User: The target is the archaeal DNA-binding protein TES1_1155, possibly just one domain of it: MAEDIEEIRKRKLMELQRRLAEQQKAEEEAARQQAELEAQIQAILRRILTPEARERLARVKLVRPELAQQVELILVQLYQTGQIREKIDDMKLKKILAQIDARTRREFRIKW

The starting binder is a nanobody: EVQLVESGGGLVQAGGSLRLSCVASGISLDNDFEAWYRQPPGNERDWVATILLGIEFYADSVKGRFTVSRDNAKNTLYLQMNSLEPEDTATYYCWDGSHKIWGQGTLVTVSS

Where do they meet?

Reply: The site is mostly helical: the target's Ile74, Leu75, Gln77, Leu78, Lys92, Lys95, Ile96, Gln99, Ile100 and Arg103, plus Gly82, Gln83, Arg85 and Glu86 in loops. Numbering runs sequentially along each chain, with no antibody scheme. All structures and binding effects here are predictions from computer models, not measurements.

In the binder's CDR1, Asp32 forms a salt bridge with Arg103, and Phe33 rests on Gln77 and Leu78. In CDR2, Leu52, Leu53 and Ile55 lie against the helices, while Thr50 hydrogen-bonds to Gln83. Framework residues Tyr37, Trp47 and Asp60 meet the target's loop.

User: What happens if the binder's aspartate 32 goes to phenylalanine, phenylalanine 33 to tryptophan and glutamate 34 to threonine?

Reply: Predicted affinity is much higher. Phe32 gives up the salt bridge and settles against the target's Ile74. Trp33 keeps Gln77 and Leu78 with a larger ring, and position 34 has no steady contact before or after. Elsewhere, the binder's Ile55 gains Lys92 and Phe57 gains Leu78, while contacts with the target's Thr81 are lost. Better coverage of nonpolar surface is a plausible reason, though no single mutation can take the credit. All three carry forward into the best design so far.

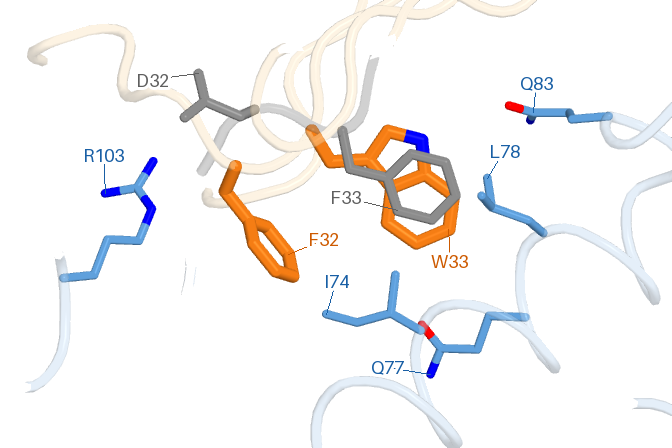
Phenylalanine 33 to tryptophan and aspartate 32 to phenylalanine, with old side chains in gray, new ones in orange, and target residues Ile74, Gln77, Leu78, Gln83 and Arg103 in blue. The close-ups each come from a single predicted structure, whose polar contacts are dashed; the text follows the consensus of the predictions, so the two can differ.

User: What about lysine 100 to serine, in the binder's CDR3?

Reply: This candidate has lower predicted affinity and is set aside. Neither side chain touches the target steadily. The binder's Trp33 even gains a hydrogen bond to Gln83, so the contacts don't explain the drop.

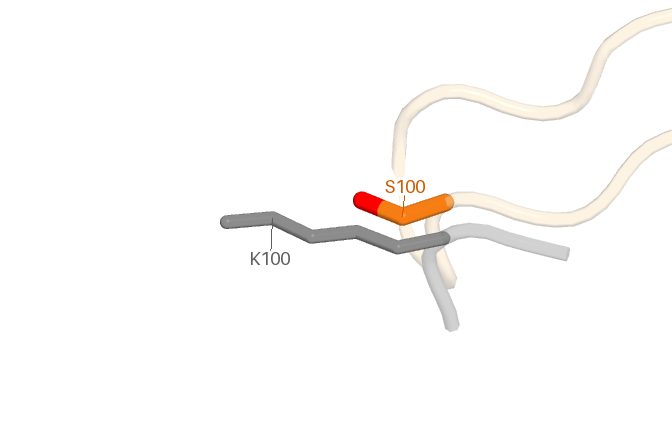
Lysine 100 to serine, with no target residue near enough to draw.

User: And phenylalanine 32 to isoleucine, tryptophan 33 to glycine and leucine 53 to threonine?

Reply: Predicted affinity is far lower than for the best design so far. The modelled complex is too uncertain to read new contacts from. The mutations remove the rings lying on the target's Ile74, Gln77 and Leu78, and put a smaller, polar residue where Leu53 meets Ile96, Gln99 and Ile100. Together they probably strip away too much nonpolar contact.

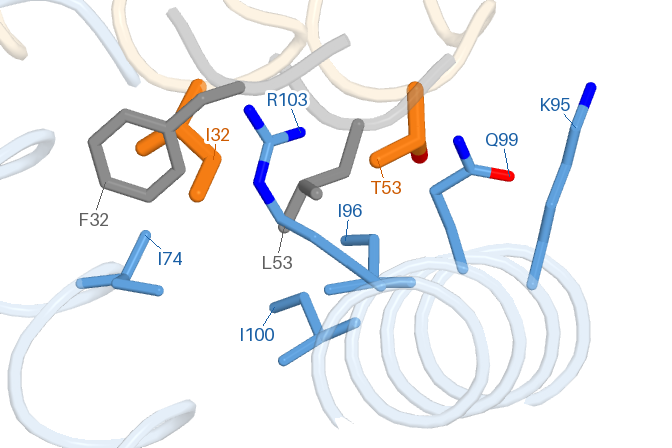
Leucine 53 to threonine and phenylalanine 32 to isoleucine, near the target's Ile74, Ile96, Gln99 and Ile100.

User: How about phenylalanine 32 to tryptophan, tryptophan 33 to threonine and isoleucine 55 to aspartate?

Reply: These give much lower predicted affinity, with no dependable placement of the binder. Its Ile55 normally lies against the target's Lys92, Lys95 and Ile96. Aspartate might seem to suit two lysines, but their long carbon stems can also offer a nonpolar surface. Losing the ring at 33 or enlarging the one at 32 could equally be responsible.

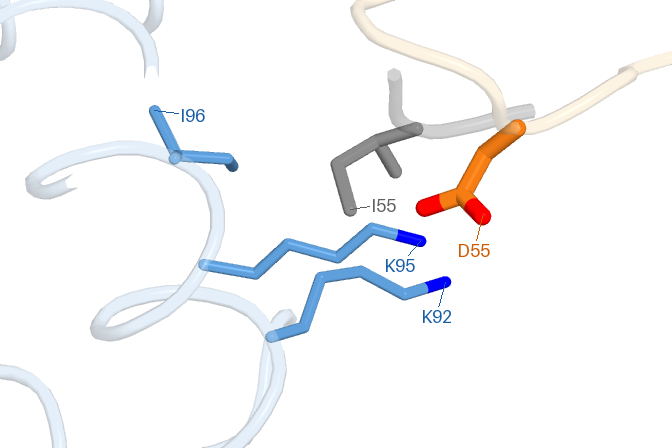
Isoleucine 55 to aspartate, beside the target's Lys92, Lys95 and Ile96.

User: What do phenylalanine 32 to arginine, threonine 50 to serine and glycine 54 to alanine do?

Reply: They leave predicted affinity far lower and the binding position unresolved. Arginine brings positive charge to the target's Ile74, near the already positive Arg103. The other mutations alter the binder's Thr50, which bonds to Gln83, and Gly54, whose backbone bonds to Lys95. Any of them could contribute.

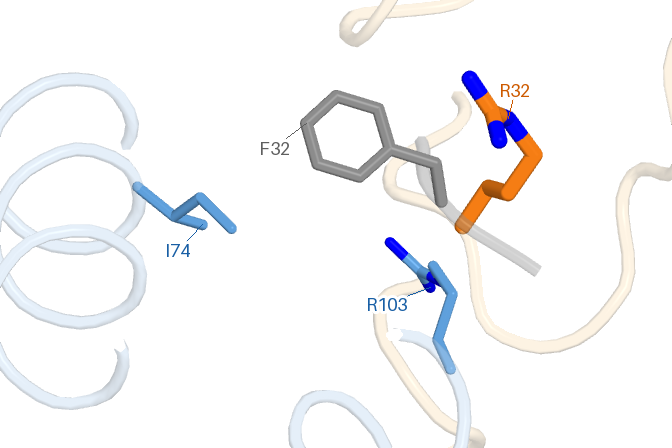
Phenylalanine 32 to arginine, with the target's Ile74 and Arg103.

User: Suppose tryptophan 33 goes to phenylalanine, isoleucine 55 to threonine and tyrosine 58 to serine?

Reply: Again the prediction is much lower affinity, without a reliable complex. The ring over the target's Gln77 and Leu78 shrinks, and a hydroxyl enters the contact with Lys92, Lys95 and Ile96. The binder's Tyr58 only grazes Arg85, so the other two mutations are likelier causes.

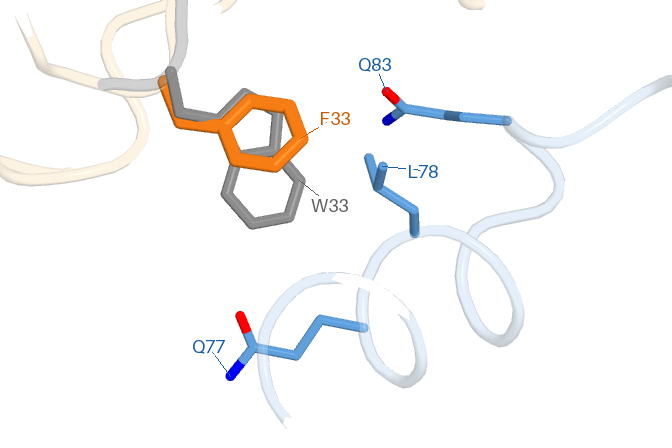
Tryptophan 33 to phenylalanine, near the target's Gln77, Leu78 and Gln83.

User: And asparagine 31 to aspartate, leucine 53 to aspartate and glutamate 56 to threonine?

Reply: Predicted affinity comes out far lower, and the new contacts are unknown. In the best design so far, Asn31 just brushes the target's Gln99 and Glu56 has no steady partner. Leu53 lies on Ile96 and Ile100, where burying a charge would probably be costly.

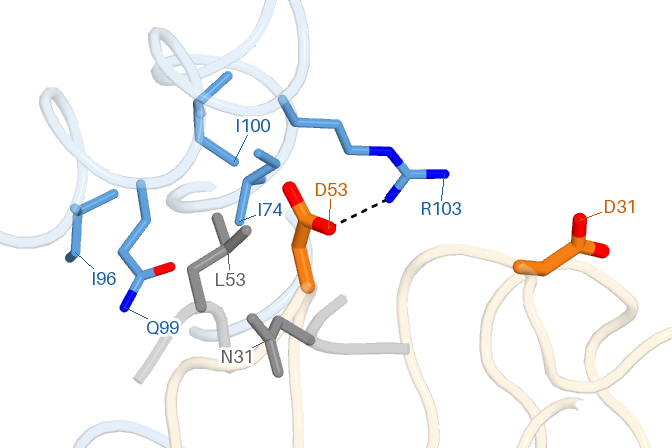
Leucine 53 to aspartate and asparagine 31 to aspartate, with the target's Ile96, Gln99, Ile100 and Arg103.

User: What of aspartate 30 to glycine, leucine 52 to phenylalanine and glycine 54 to lysine?

Reply: This combination is much lower in predicted affinity and yields no trustworthy arrangement. The binder's Asp30 has only a light touch on Arg103 to lose. Phenylalanine may crowd the spot where Leu52 meets the target's Ile74 and Leu78, and lysine at 54 may both strain the loop and repel the target's Lys95.

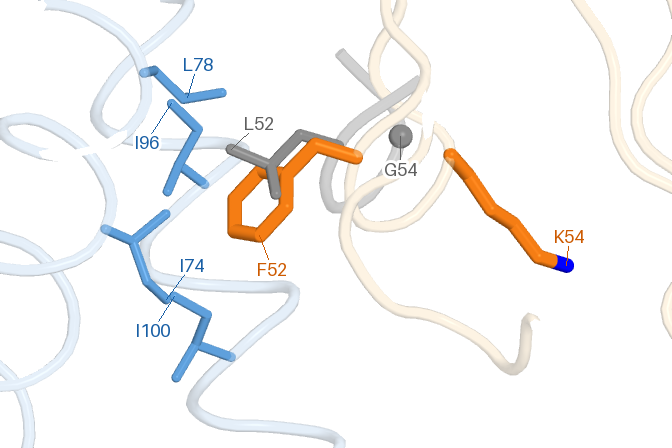
Leucine 52 to phenylalanine and glycine 54 to lysine, near the target's Ile74, Leu78, Ile96 and Ile100.

User: How do leucine 53 to asparagine and isoleucine 55 to arginine fare?

Reply: Affinity is predicted to be far lower, with the binder's placement uncertain. Both original side chains touch the target's Ile96, and both replacements are polar. Arginine may also be repelled by the target's Lys92 and Lys95.

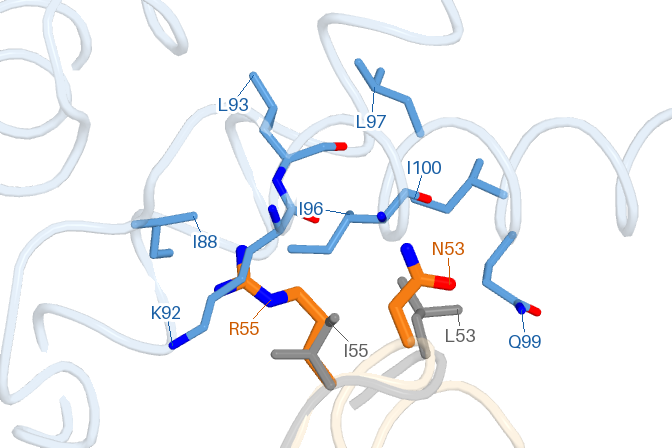
Leucine 53 to asparagine and isoleucine 55 to arginine, with the target's Lys92, Ile96, Gln99 and Ile100.

User: What about leucine 53 to glycine with phenylalanine 57 to leucine?

Reply: Predicted affinity is higher. Gly53 only skims the target's Lys95, Ile96 and Gln99, and Leu57 trades contact with Leu78 and Ile88 for light touches on Leu78, Gln83 and Ile84. However, the binder's Phe32 gains Ile96, Gln99 and Ile100, the very residues Leu53 covers in the previous design. Glycine seems to make room for that ring, although the two mutations aren't separated. Both join the best design so far.

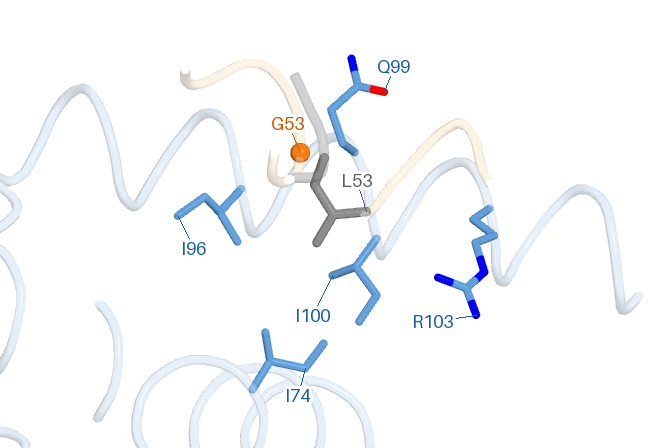
Leucine 53 to glycine, beside the target's Ile74, Ile96, Gln99, Ile100 and Arg103.

User: From there, what do aspartate 30 to isoleucine and leucine 52 to tyrosine give?

Reply: They give far lower predicted affinity and no convincing complex. The binder's Asp30 now forms a salt bridge with Arg103, which isoleucine cannot make. Leu52 sits among the target's Ile74, Leu78 and Ile96, where a larger ring with a hydroxyl may fit poorly.

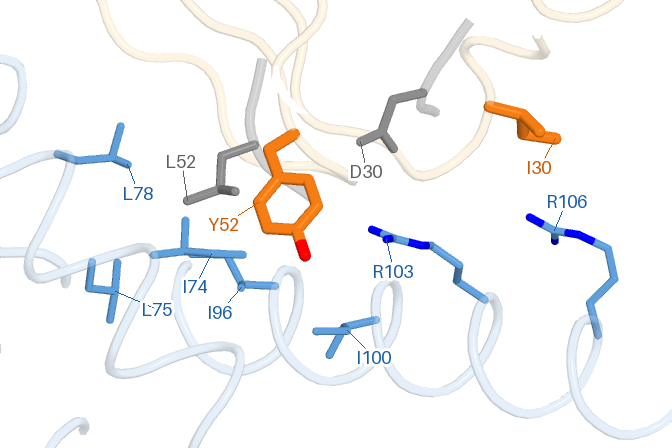
Leucine 52 to tyrosine and aspartate 30 to isoleucine, with the target's Ile74, Leu78, Ile96 and Arg103.

User: And tryptophan 33 to serine alone?

Reply: That one mutation makes predicted affinity much lower, and the binder no longer has a clear position. Trp33 spans the target's Ile74, Gln77 and Leu78, which a small, polar serine cannot cover. With nothing else changed, this is good evidence that the modelled interface depends on that side chain.

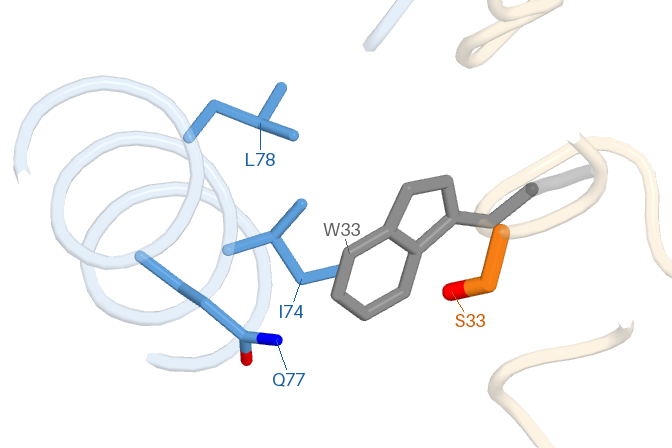
Tryptophan 33 to serine, against the target's Ile74, Gln77 and Leu78.

User: What does aspartate 30 to glutamate do?

Reply: Predicted affinity is lower, so aspartate stays. The salt bridge with the target's Arg103 gives way to a backbone hydrogen bond. The binder's Asn31 gains Gln99, but Phe32 loses Ile96 and Gln99. Since the charge is unchanged, the extra carbon probably spoils the geometry.

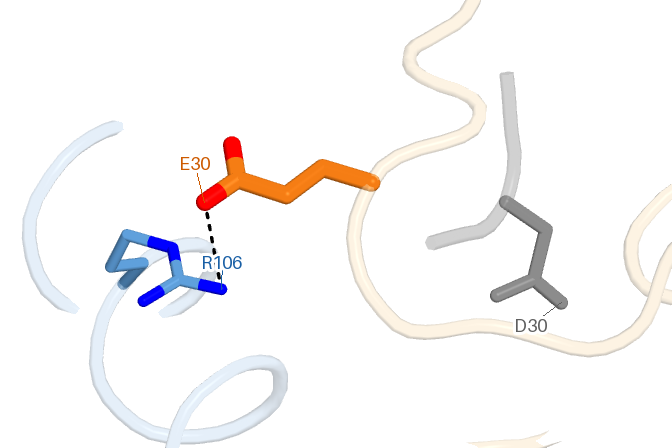
Aspartate 30 to glutamate, with the target's Arg106.

User: How about glycine 53 to isoleucine, isoleucine 55 to valine and lysine 100 to serine?

Reply: The candidate's predicted affinity is far lower, and its contacts can't be assigned. Isoleucine at 53 may compete with the binder's Phe32 for space, while valine offers less surface to the target's Lys92, Lys95 and Ile96. The serine mutation is already unfavorable alone in an earlier design, so the cause may be shared.

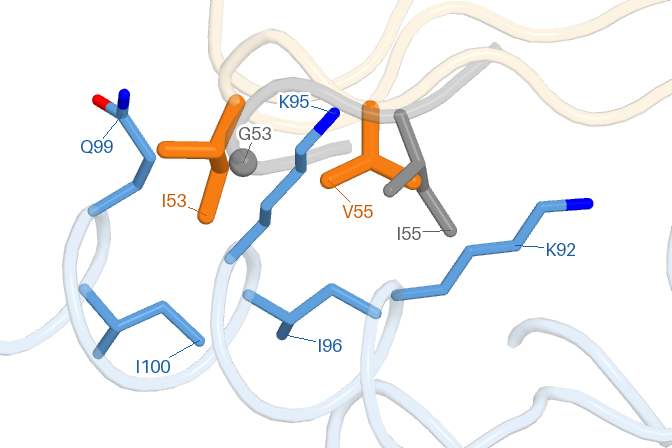
Isoleucine 55 to valine and glycine 53 to isoleucine, near the target's Lys92, Lys95, Ile96, Gln99 and Ile100.

User: And isoleucine 55 to proline?

Reply: Much lower affinity is predicted. Proline still meets the target's Lys92 and Ile96 but misses Lys95, and the binder's Phe32 loses Gln99. Being nonpolar is apparently not enough: proline has less reach and constrains the backbone, which may reshape CDR2.

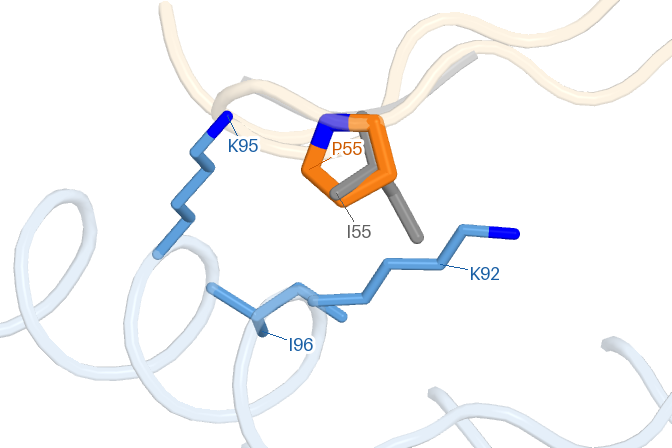
Isoleucine 55 to proline, beside the target's Lys92, Lys95 and Ile96.

User: What happens with aspartate 30 to glycine, phenylalanine 32 to asparagine and tryptophan 33 to isoleucine?

Reply: Predicted affinity ends up far lower, with no well-defined complex. CDR1 loses its salt bridge to the target's Arg103 and both rings, which together cover Ile74, Gln77, Leu78, Ile96, Gln99 and Ile100. The smaller replacements presumably leave much of that surface bare.

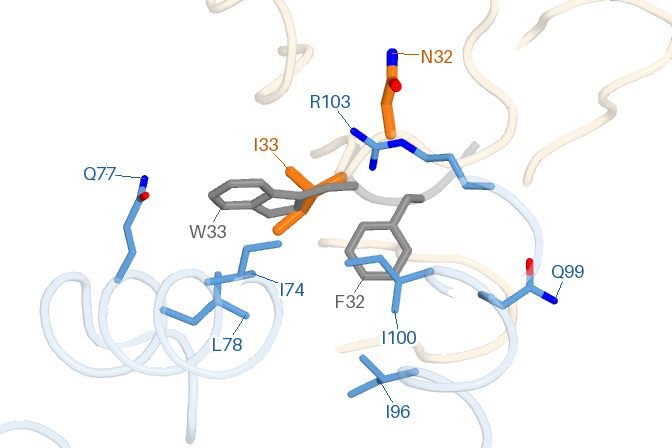
Tryptophan 33 to isoleucine and phenylalanine 32 to asparagine, with the target's Ile74, Gln77, Leu78, Ile96 and Ile100.

User: What about threonine 50 to serine by itself?

Reply: It has much lower predicted affinity. Serine keeps the hydrogen bond to the target's Gln83, and the binder's Leu57 gains contact with Leu78, so the contacts don't account for this. Threonine's methyl group may help hold the local shape.

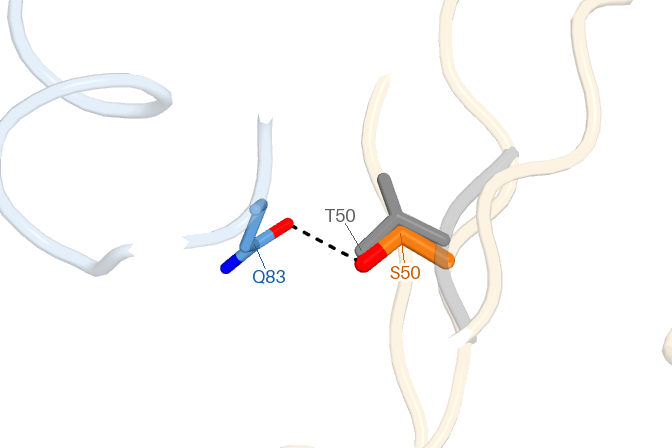
Threonine 50 to serine, next to the target's Gln83.

User: And asparagine 31 to phenylalanine?

Reply: Predicted affinity is higher, and the mutation is kept. Asn31 only brushes the target's Arg106, and Phe31 has no steady contact. The binder's Arg70 gains a hydrogen bond to Gln99, while Phe32 loses Ile74 and Ile96. The benefit may be indirect, through a shift in CDR1, but the contacts don't settle it.

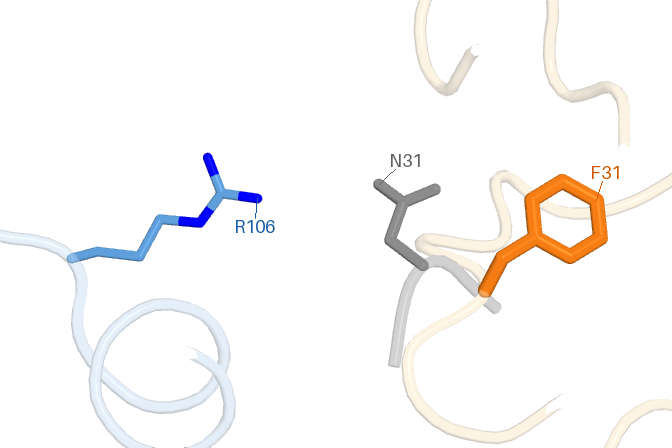
Asparagine 31 to phenylalanine, with the target's Arg106.

User: Which design is best overall?

Reply: It is the one with that last mutation: EVQLVESGGGLVQAGGSLRLSCVASGISLDFFWTAWYRQPPGNERDWVATILGGIELYADSVKGRFTVSRDNAKNTLYLQMNSLEPEDTATYYCWDGSHKIWGQGTLVTVSS

It differs from the start at Phe31, Phe32, Trp33, Thr34, Gly53 and Leu57. Its predicted affinity is much higher, and its interface is modelled with confidence.

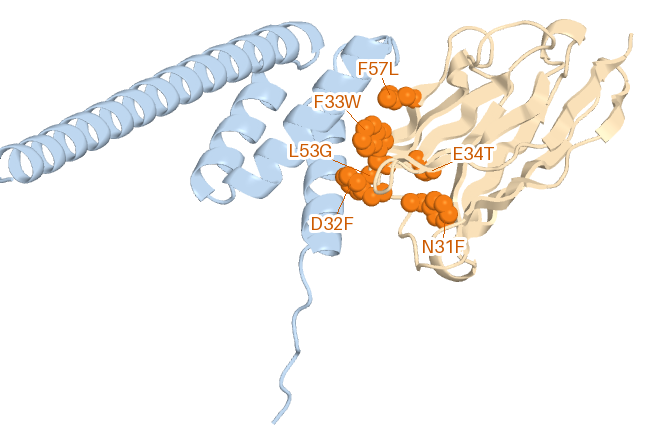
The whole final complex, with the target in pale blue, the binder in pale orange and side chains that differ from the start as orange spheres.

User: So what does this target want from a binder?

Reply: The predictions favor nonpolar coverage of its helices. The binder's Trp33 covers Ile74, Gln77 and Leu78, Leu52 meets Ile74 and Ile96, and Ile55 lies along Lys92, Lys95 and Ile96. Phe32 covers Gln99, Ile100 and Arg103, apparently given room by Gly53.

Around these, they favor well-placed polar groups: the binder's Asp30 and Ser98 at Arg103, Asp60 at Arg85, Arg70 at Gln99, and Tyr37, Trp47 and Thr50 at Gln83. Phe31 and Lys100 are also preferred, for unclear reasons.

Single mutations argue against serine at 33 or 50, proline at 55 and glutamate at 30, so even conservative changes can be costly. Aromatic rings at 52 and polar or charged side chains at 53 and 55 also look best avoided, though that evidence comes only from combined mutations.